Side-chain changes in an antibody Fv modelled against Encephalitozoon ECU07_0355

The target is the ECU07_0355 protein of Encephalitozoon, and the sequence used here may represent one domain of it. The site comprises the C-terminal helix, the loops on either side, and neighbouring strands and loops from the N-terminal part of the chain. All structures and effects described here are computational predictions, and no binding has been measured.

Target sequence: MPWYHIQDKKLKLTVRAKPNARNTSIREVTDTEVVVNISAPPADNKANKELVEFISKMLKVPKSLIKIVAGTTCAIKTVVIGTWEGSAGDLEAAVGEMLE

Starting Fv: VH: DVQLQESGPSLVKPSQTLSLTCSVTGDSVTSDNWSWIRKFPGNRLEYMGYVRVSGSTNYNPSLKSRISITRDTSKNQYYLDLNSVTTEDTATYYCANGAPGYWGQGTLVTVSA VL: DIVLTQSPATLSVTPGNSVSLSCRASQSVKKALHWYQQKSHESPRLLIKFRNLRASGIPSRFSGSGSGTDFTLSINSVETEDFGMYFCQQFKNGIMTFGGGTKLEIK

The predicted pose of the binder on its target:
């Protein structure tokens, strides 16, 4: 399973969240997941909110288009961007800009 | 499978416009970013630019005054126009998708008087 | 502009031996360094994304490492099909640049 899937302008990401990091950034890209450092603590949905904000900035899409559809309480999350006008190349470039 | 094929002249005179076509099969020209990349004698690769899914373009600043990349969705093609060529524009020209995993076979264009 | 400098320009190797190819960036590209192979009369082929992630169908004898400005492509037990050109590539700030290439040839 690759770390992303684009179909019909929907983008699905497989994210491994690492809360309580010094800075919010992309730590690593693997075959199956993108590993994201999140500075917020895991408590009170703060890490999930910060993850959505980070993805919104990285992809330049509104937060309202970004939804964690699985794994909201798990380290591994499925995130869907409801309308993604970019390509796989745009995604990879955006991820590259945010790599630690 | 995405396939890309370059077409156009193999010989262009200095000061003319180099015009190339990339025919795309296996994907829509509106579903990806589509690039032009060239390889000079001596094996140096140069990114020239791409057209985005949105239709907007991104060009190498060194070429920005001379380059145009456009597309035709009805033919599923995209195009390179490079104005005012010199012998230094002699290269093998490739079309490619934007994250380049798929490349055309390349077409050698010689600029010679 | 980020300049990618590859060394050596040419590397001669006997099949079965291992080699390392270097790519140095003029400024940090963090982990976003990619590798391509181009054999004679073929189009470039993606080998490795993000310095160490092999593309689909790439044999495990290819591996990559590095971060920041210094990157290495390693080929363990070179096979005859591996001879050709190798390029590193980066795409920081929407500007794609390639290294000058390393030619891998039979000794």
């Amino acid at each position: 399973m690759p770390w992303y899937h684009i179909q019909d302008k929907k983008l699905k990401l497989t994210v491994r969240a690492k809360p309580n990091a010094r800075n919010t950034s992309i730590r690593e890209v693997t075959d199956t997941e993108v590993v994201v450092n999140i500075s917020a603590p895991p408590a009170d949905n703060k890490a999930n909110k910060e993850l959505v904000e980070f993805i919104s900035k990285m992809l330049k899409v509104p937060k309202s288009l970004i939804k964690i559809v699985a794994g909201t309480t798990c380290a591994i999350k499925t995130v869907v961007i409801g309308t993604w006008e970019g390509s796989a190349g745009d995604l990879e470039a955006a991820v590259g800009e945010m790599l630690e | 499978d995405v396939q890309l094929q370059e077409s156009g002249p193999s010989l262009v005179k200095p000061s003319q416009t180099l015009s190339l076509t990339c025919s795309v099969t296996g994907d829509s020209v509106t579903s990806d970013n589509w690039s032009w990349i060239r390889k000079f004698p001596g094996n140096r690769l140069e990114y020239m630019g791409y057209v985005r899914v949105s239709g907007s373009t991104n060009y190498n600043p060194s070429l920005k005054s001379r380059i145009s990349i456009t597309r035709d969705t009805s033919k599923n093609q995209y195009y390179l126009d490079l104005n005012s060529v010199t012998t230094e524009d002699t290269a093998t020209y490739y079309c490619a998708n934007g994250a380049p995993g798929y490349w055309g076979q390349g077409t050698l264009v010689t600029v010679s008087a | 502009d980020i300049v990618l400098t590859q060394s050596p320009a040419t590397l001669s190797v006997t099949p079965g031996n291992s080699v390392s190819l270097s790519c140095r960036a003029s400024q940090s590209v963090k982990k976003a360094l990619h590798w391509y192979q181009q054999k004679s009369h073929e189009s470039p082929r993606l080998l490795i994304k993000f310095r160490n992630l092999r593309a689909s169908g790439i044999p495990s004898r290819f591996s990559g490492s590095g971060s920041g400005t210094d990157f290495t492509l390693s080929i363990n037990s070179v096979e005859t099909e591996d001879f050709g050109m190798y390029f590193c590539q980066q795409f920081k700030n929407g500007i794609m640049t390639f290294g000058g290439g390393t030619k891998l040839e039979i000794k």

Numbering is sequential along each chain and follows no antibody scheme. In the starting model, heavy-chain CDR-H1 forms hydrogen bonds with target Ser87 and Asp90, while the light chain lies along the helix, its framework Lys49 forming a salt bridge with target Glu92. Each mutant is made from, and compared with, the best design so far, termed the reference.

The first mutant carries heavy-chain Ala99Pro in CDR-H3, where alanine only grazes target Gly89 and Glu92. The predicted consequence is greatly weakened binding. The mutant cannot be placed reliably on the target. Because proline restricts the backbone and lacks an amide hydrogen, a distorted loop is a plausible cause.

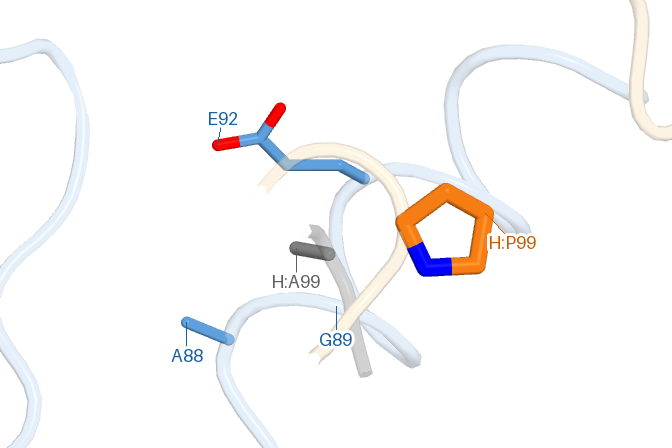
Heavy-chain Ala99Pro, with the old side chain in gray, the new in orange, and target Ala88, Gly89 and Glu92 in blue. Only one of the repeated predictions is pictured each time, with dashes for its possible hydrogen bonds; the text counts only contacts that most of the models share.

Heavy-chain Asn33Asp replaces the CDR-H1 amide that hydrogen-bonds to target Ser87 and Asp90. Compared with the reference, it is predicted to preserve affinity, and it is not retained. The Fv shifts, and the aspartate bonds to the backbone of target Ala88. New contacts, including heavy-chain Tyr50 against target Ser87, may offset lost light-chain hydrogen bonds to target Arg27 and Glu97.

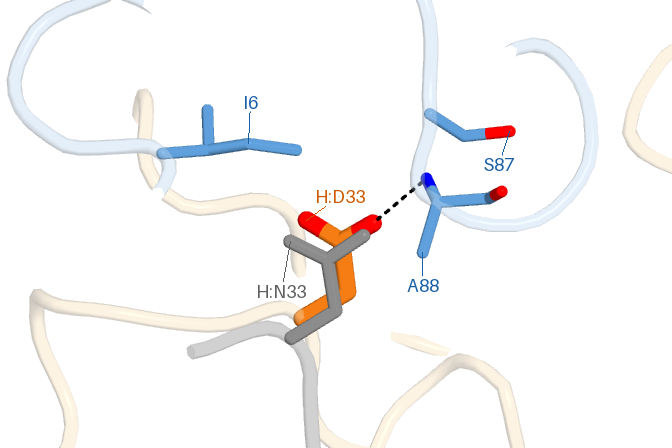
Heavy-chain Asn33Asp near target Ile6, Ser87 and Ala88, with the old binder superposed on the new pose.

Light-chain Ala32Asn alters a CDR-L1 residue resting against target Gly96. The mutant's predicted affinity is much higher, and it becomes the reference. Asparagine keeps that contact, while light-chain Lys31 gains a salt bridge to target Glu100, light-chain Asn52 bonds to target Glu28, and light-chain Phe50 exchanges target Val95 for Gly96. Glycine probably leaves room on the helix for the larger residue, which may help its neighbours settle.

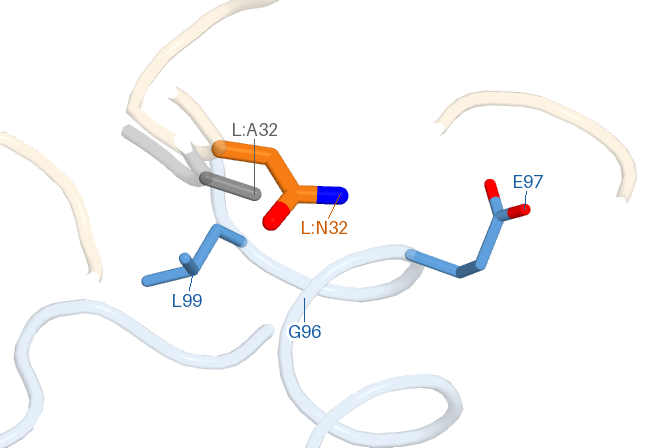
Light-chain Ala32Asn beside target Gly96, Glu97 and Leu99.

Heavy-chain Asn33Asp is then made in this background, where the asparagine hydrogen-bonds to target Asp90. The change pushes modelled binding sharply downward, and no dependable pose emerges. Repulsion from target Asp90 is a possible reason: the starting Fv may accommodate the charge by shifting, a movement perhaps less available with the altered light chain.

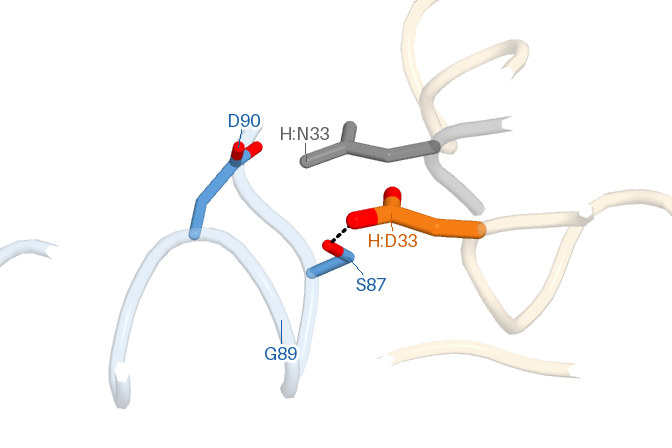
Heavy-chain Asn33Asp beside target Ser87, Gly89 and Asp90.

Heavy-chain Val53Tyr enlarges a CDR-H2 residue in contact with target Ser87. The computed consequence is much weaker binding. Tyrosine reaches target Glu85, Gly86 and Asp90, so the contacts alone do not explain the loss, although a bulky ring may sit poorly against this acidic stretch.

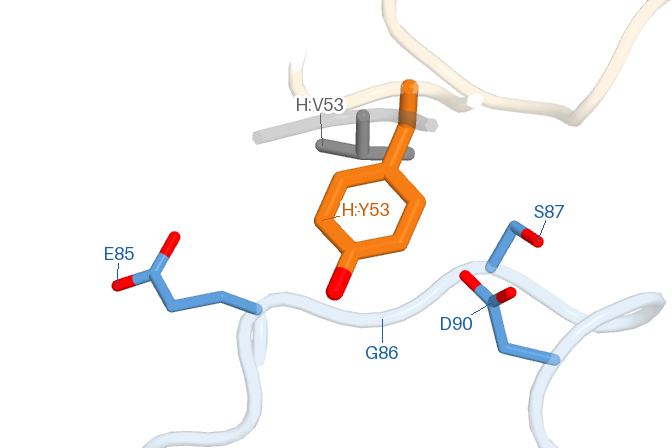
Heavy-chain Val53Tyr with target Glu85, Gly86, Ser87 and Asp90.

Light-chain Arg51Asn replaces a CDR-L2 arginine that forms a salt bridge with target Glu28. Relative to the reference, it is predicted to reduce affinity greatly. Asparagine finds no lasting partner, and the links from light-chain Lys31 to target Glu100 and from light-chain Asn52 to target Glu28 also disappear. The long, positive side chain seems to steady this acidic edge of the interface.

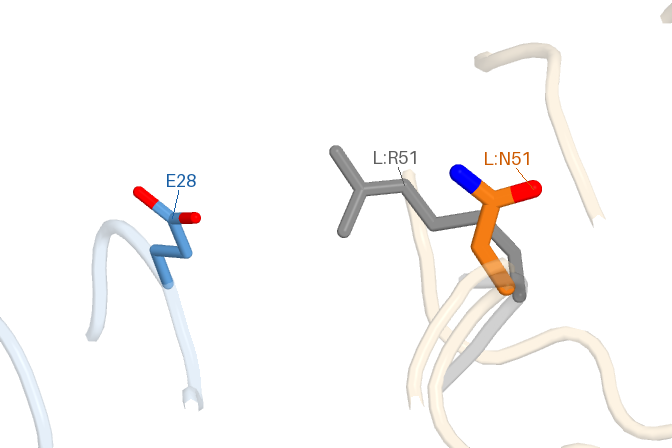
Light-chain Arg51Asn with target Glu28.

Light-chain Phe50Pro changes the adjacent residue, whose ring lies against target Val29, Glu92, Gly96 and Leu99. Predicted affinity is far lower than that of the reference, and the placement of the Fv becomes uncertain. Proline presumably cannot cover the largely nonpolar surface between strand and helix, and it may also bend CDR-L2.

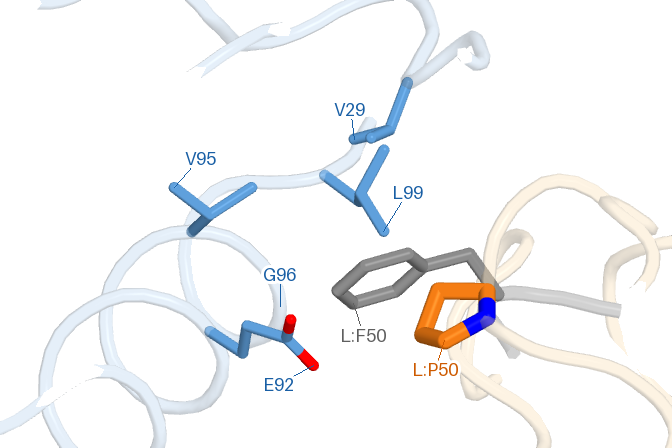
Light-chain Phe50Pro superposed on the earlier pose, with target Val29, Glu92, Val95, Gly96 and Leu99.

Heavy-chain Ala99Thr returns to the CDR-H3 alanine, which now lightly brushes target Gly89. In essence, the change moves predicted binding neither way, and alanine is kept. Threonine adds a hydrogen bond to target Glu92, but its value may be cancelled by the cost of removing water from the polar groups.

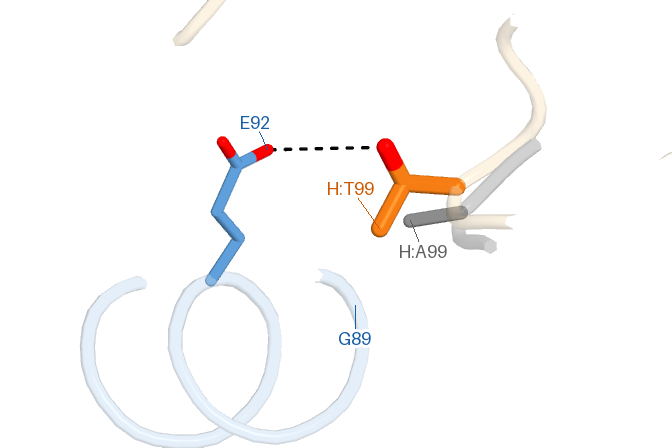
Heavy-chain Ala99Thr with target Gly89 and Glu92.

Light-chain Gly94Lys adds a side chain in CDR-L3, where glycine has only marginal contact with target Glu97. The expected consequence is weakened binding. The lysine comes near target Lys60, which suggests repulsion between like charges; the loss of glycine's flexibility may also contribute.

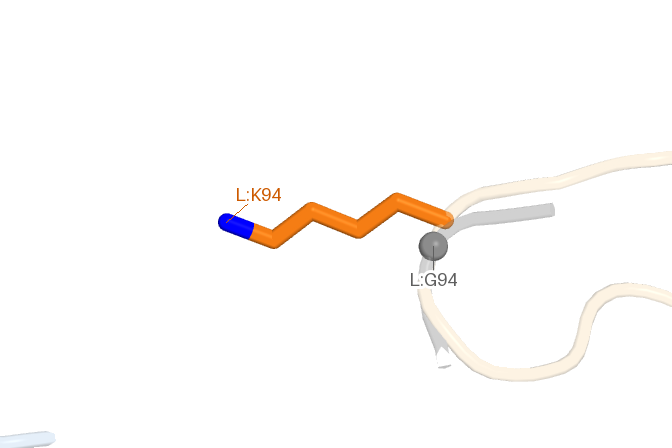
Light-chain Gly94Lys, with no target residue close enough to be drawn.

Light-chain Lys92Gly removes a side chain from the same loop, at a position that just reaches target Glu97. Compared with the reference, it is predicted to reduce affinity severely, and no reliable complex results. So slight a contact does not account for this, but glycine may loosen the loop that presents light-chain Phe91.

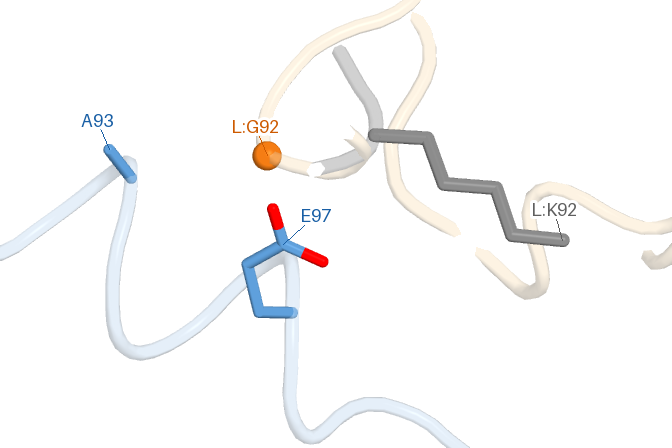
Light-chain Lys92Gly superposed on the earlier pose, with target Ala93 and Glu97.

Light-chain Phe91Ser replaces that CDR-L3 ring, which rests on target Ala93 and Glu97. The mutant's computed affinity is far lower, and its position on the target is unresolved. A small, polar serine probably leaves the helix surface around target Ala93 uncovered.

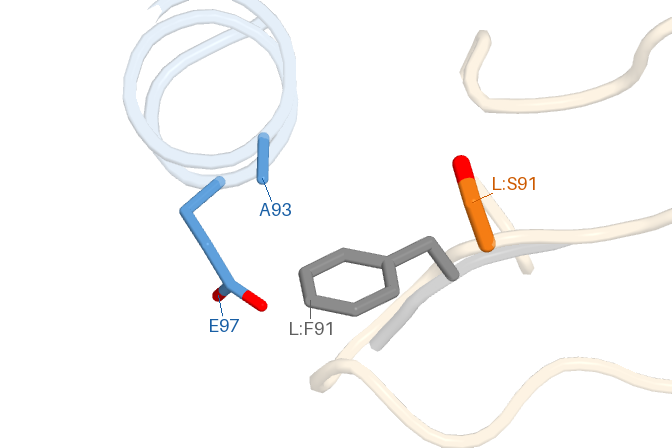
Light-chain Phe91Ser with target Ala93 and Glu97.

Heavy-chain Asn33Gly removes the CDR-H1 side chain that hydrogen-bonds to target Asp90. The change pushes predicted binding upward and joins light-chain Ala32Asn in a new reference. Glycine itself scarcely meets target Ser87, but the Fv shifts: heavy-chain Asp32 bonds to the backbone of target Ala88, and heavy-chain Tyr50 lies against target Ser87 and bonds to Asp90. Some light-chain contacts with target Arg27 and Glu100 are lost. Glycine plausibly makes room for CDR-H2 without introducing the charge that aspartate brings.

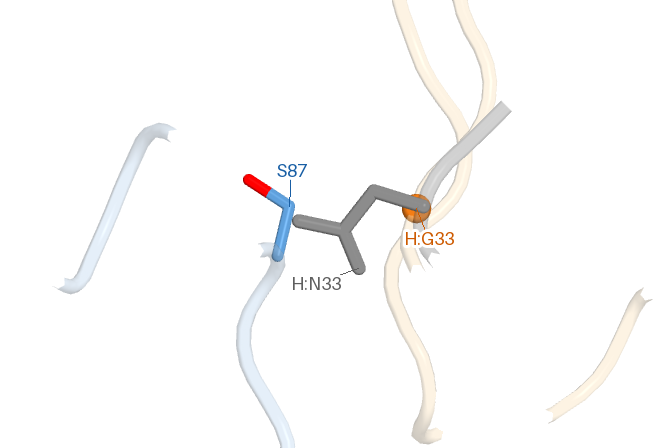
Heavy-chain Asn33Gly near target Ser87, with the old binder superposed on the new pose.

Heavy-chain Val53Tyr is repeated in this pose, where valine contacts target Lys9, Trp84, Glu85 and Gly86, and its backbone hydrogen-bonds to those of Glu85 and Gly86. The predicted consequence is greatly weakened binding. Tyrosine holds no persistent contact, and the backbone bonds from heavy-chain Ser54 to target Glu85 and from heavy-chain Gly98 to target Gly89 vanish. The results in both backgrounds suggest that the ring is too large for a close fit.

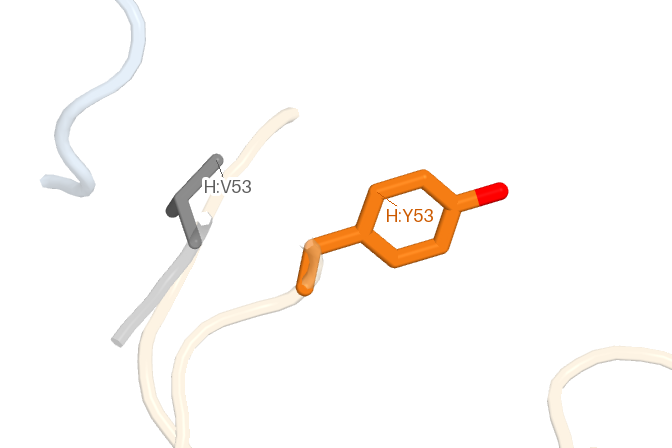
Heavy-chain Val53Tyr, with the old binder superposed on the new pose and no target residue near enough to be drawn.

Heavy-chain Arg52His alters a CDR-H2 residue that lies against target Gly86 and forms a salt bridge with Asp90. Against the reference, it is predicted to reduce affinity. Histidine only skims target Asp90, the pose moves, and heavy-chain Tyr50 no longer rests on target Ser87 and Asp90. Being shorter and mostly neutral, histidine is probably a poor substitute in the ion pair.

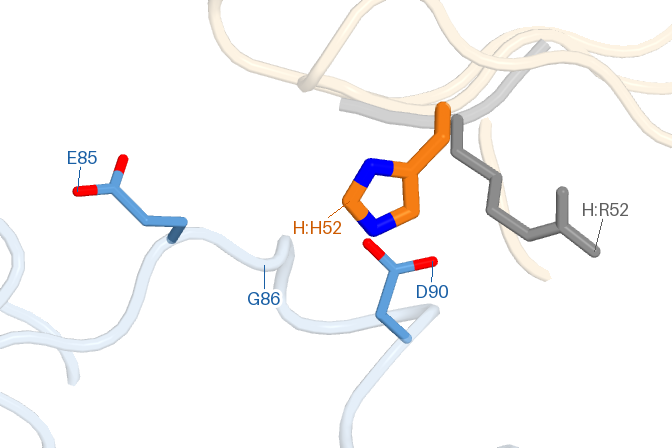
Heavy-chain Arg52His near target Glu85, Gly86 and Asp90, with the old binder superposed on the new pose.

Heavy-chain Tyr50Trp exchanges the CDR-H2 ring that covers target Ser87 and Asp90 and hydrogen-bonds to the latter. The mutant's modelled affinity is lower. Tryptophan makes only glancing contact with target Asp90 and Ala93, and in the shifted pose heavy-chain Arg52 loses its salt bridge. The larger ring, lacking tyrosine's hydroxyl, appears to disturb the arrangement around target Asp90.

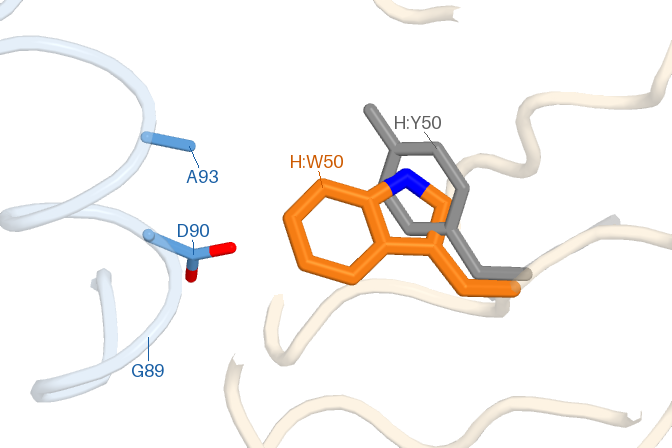
Heavy-chain Tyr50Trp near target Gly89, Asp90 and Ala93, with the old binder superposed on the new pose.

Light-chain Phe91Leu revisits the CDR-L3 ring, which now contacts target Gly89, Asp90 and Ala93. The change leaves predicted binding essentially where it was, and phenylalanine stays. Leucine keeps the contact with target Ala93, while a shift in pose trades some heavy-chain contacts for others on both chains. Set beside the serine mutant in the earlier background, this suggests that hydrophobic bulk matters more here than aromaticity.

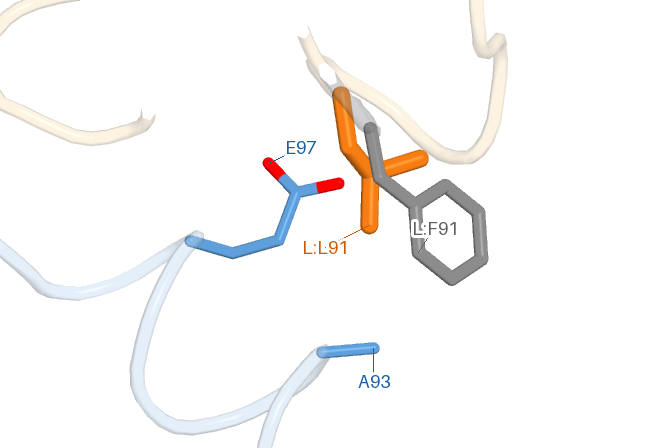
Light-chain Phe91Leu near target Ala93 and Glu97, with the old binder superposed on the new pose.

Heavy-chain Arg52Ser shortens the side chain that contacts target Gly86 and pairs with Asp90. The predicted consequence is weakened binding. Serine has no stable contact with the target, and the surrounding contacts rearrange much as they do with histidine. Light-chain contacts with target Arg27 and Glu100 return, but apparently cannot make up for the reach and charge of arginine.

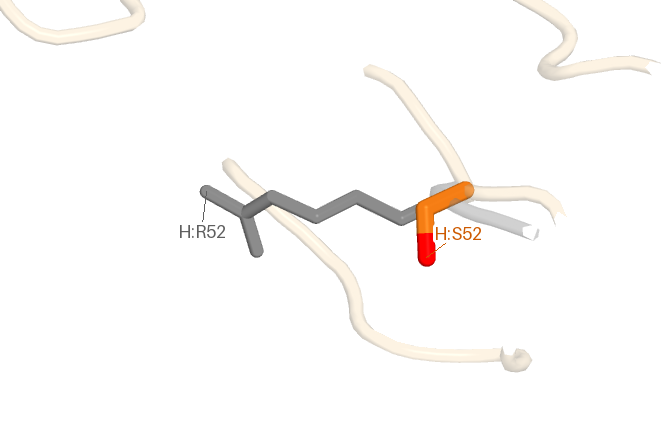
Heavy-chain Arg52Ser, with the old binder superposed on the new pose and no target residue near enough to be drawn.

The best design overall combines light-chain Ala32Asn with heavy-chain Asn33Gly. It is predicted to bind far better than the starting Fv, and its interface is modelled with confidence.

Final Fv: VH: DVQLQESGPSLVKPSQTLSLTCSVTGDSVTSDGWSWIRKFPGNRLEYMGYVRVSGSTNYNPSLKSRISITRDTSKNQYYLDLNSVTTEDTATYYCANGAPGYWGQGTLVTVSA VL: DIVLTQSPATLSVTPGNSVSLSCRASQSVKKNLHWYQQKSHESPRLLIKFRNLRASGIPSRFSGSGSGTDFTLSINSVETEDFGMYFCQQFKNGIMTFGGGTKLEIK

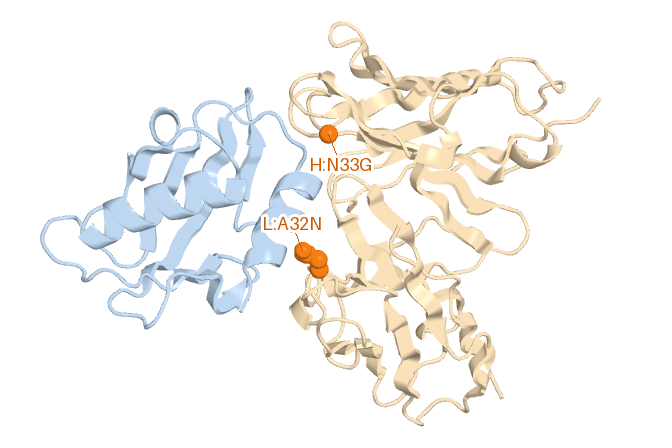
The final complex, with the target in pale blue, the binder in pale orange and the side chains that differ from the start as orange spheres.

Along the target helix, the predictions favor hydrophobic cover from the light chain: Phe50 across target Trp3, Val29, Glu92, Gly96 and Leu99, and phenylalanine or leucine at position 91 over target Ala93. They also favor light-chain Asn32, which in the final model rests on target Gly96 and bonds to the backbone of Ala93. Light-chain Lys30 and Lys49 pair with target Glu97 and Glu92, respectively, although neither is varied here, and light-chain Arg51 is preferred to asparagine in the pose where it meets target Glu28.

At the start of the helix and the loop before it, the predictions favor heavy-chain Tyr50 and Arg52 as partners for target Asp90, a compact heavy-chain Val53 whose backbone can pair with the loop, and glycine at heavy-chain position 33. They disfavor larger rings at heavy-chain positions 50 and 53, proline at heavy-chain 99 or light-chain 50, and serine, glycine and lysine at light-chain 91, 92 and 94, respectively. Aspartate at heavy-chain 33 is at best neutral, and its differing outcomes indicate that a change must be judged again once the rest of the interface has altered.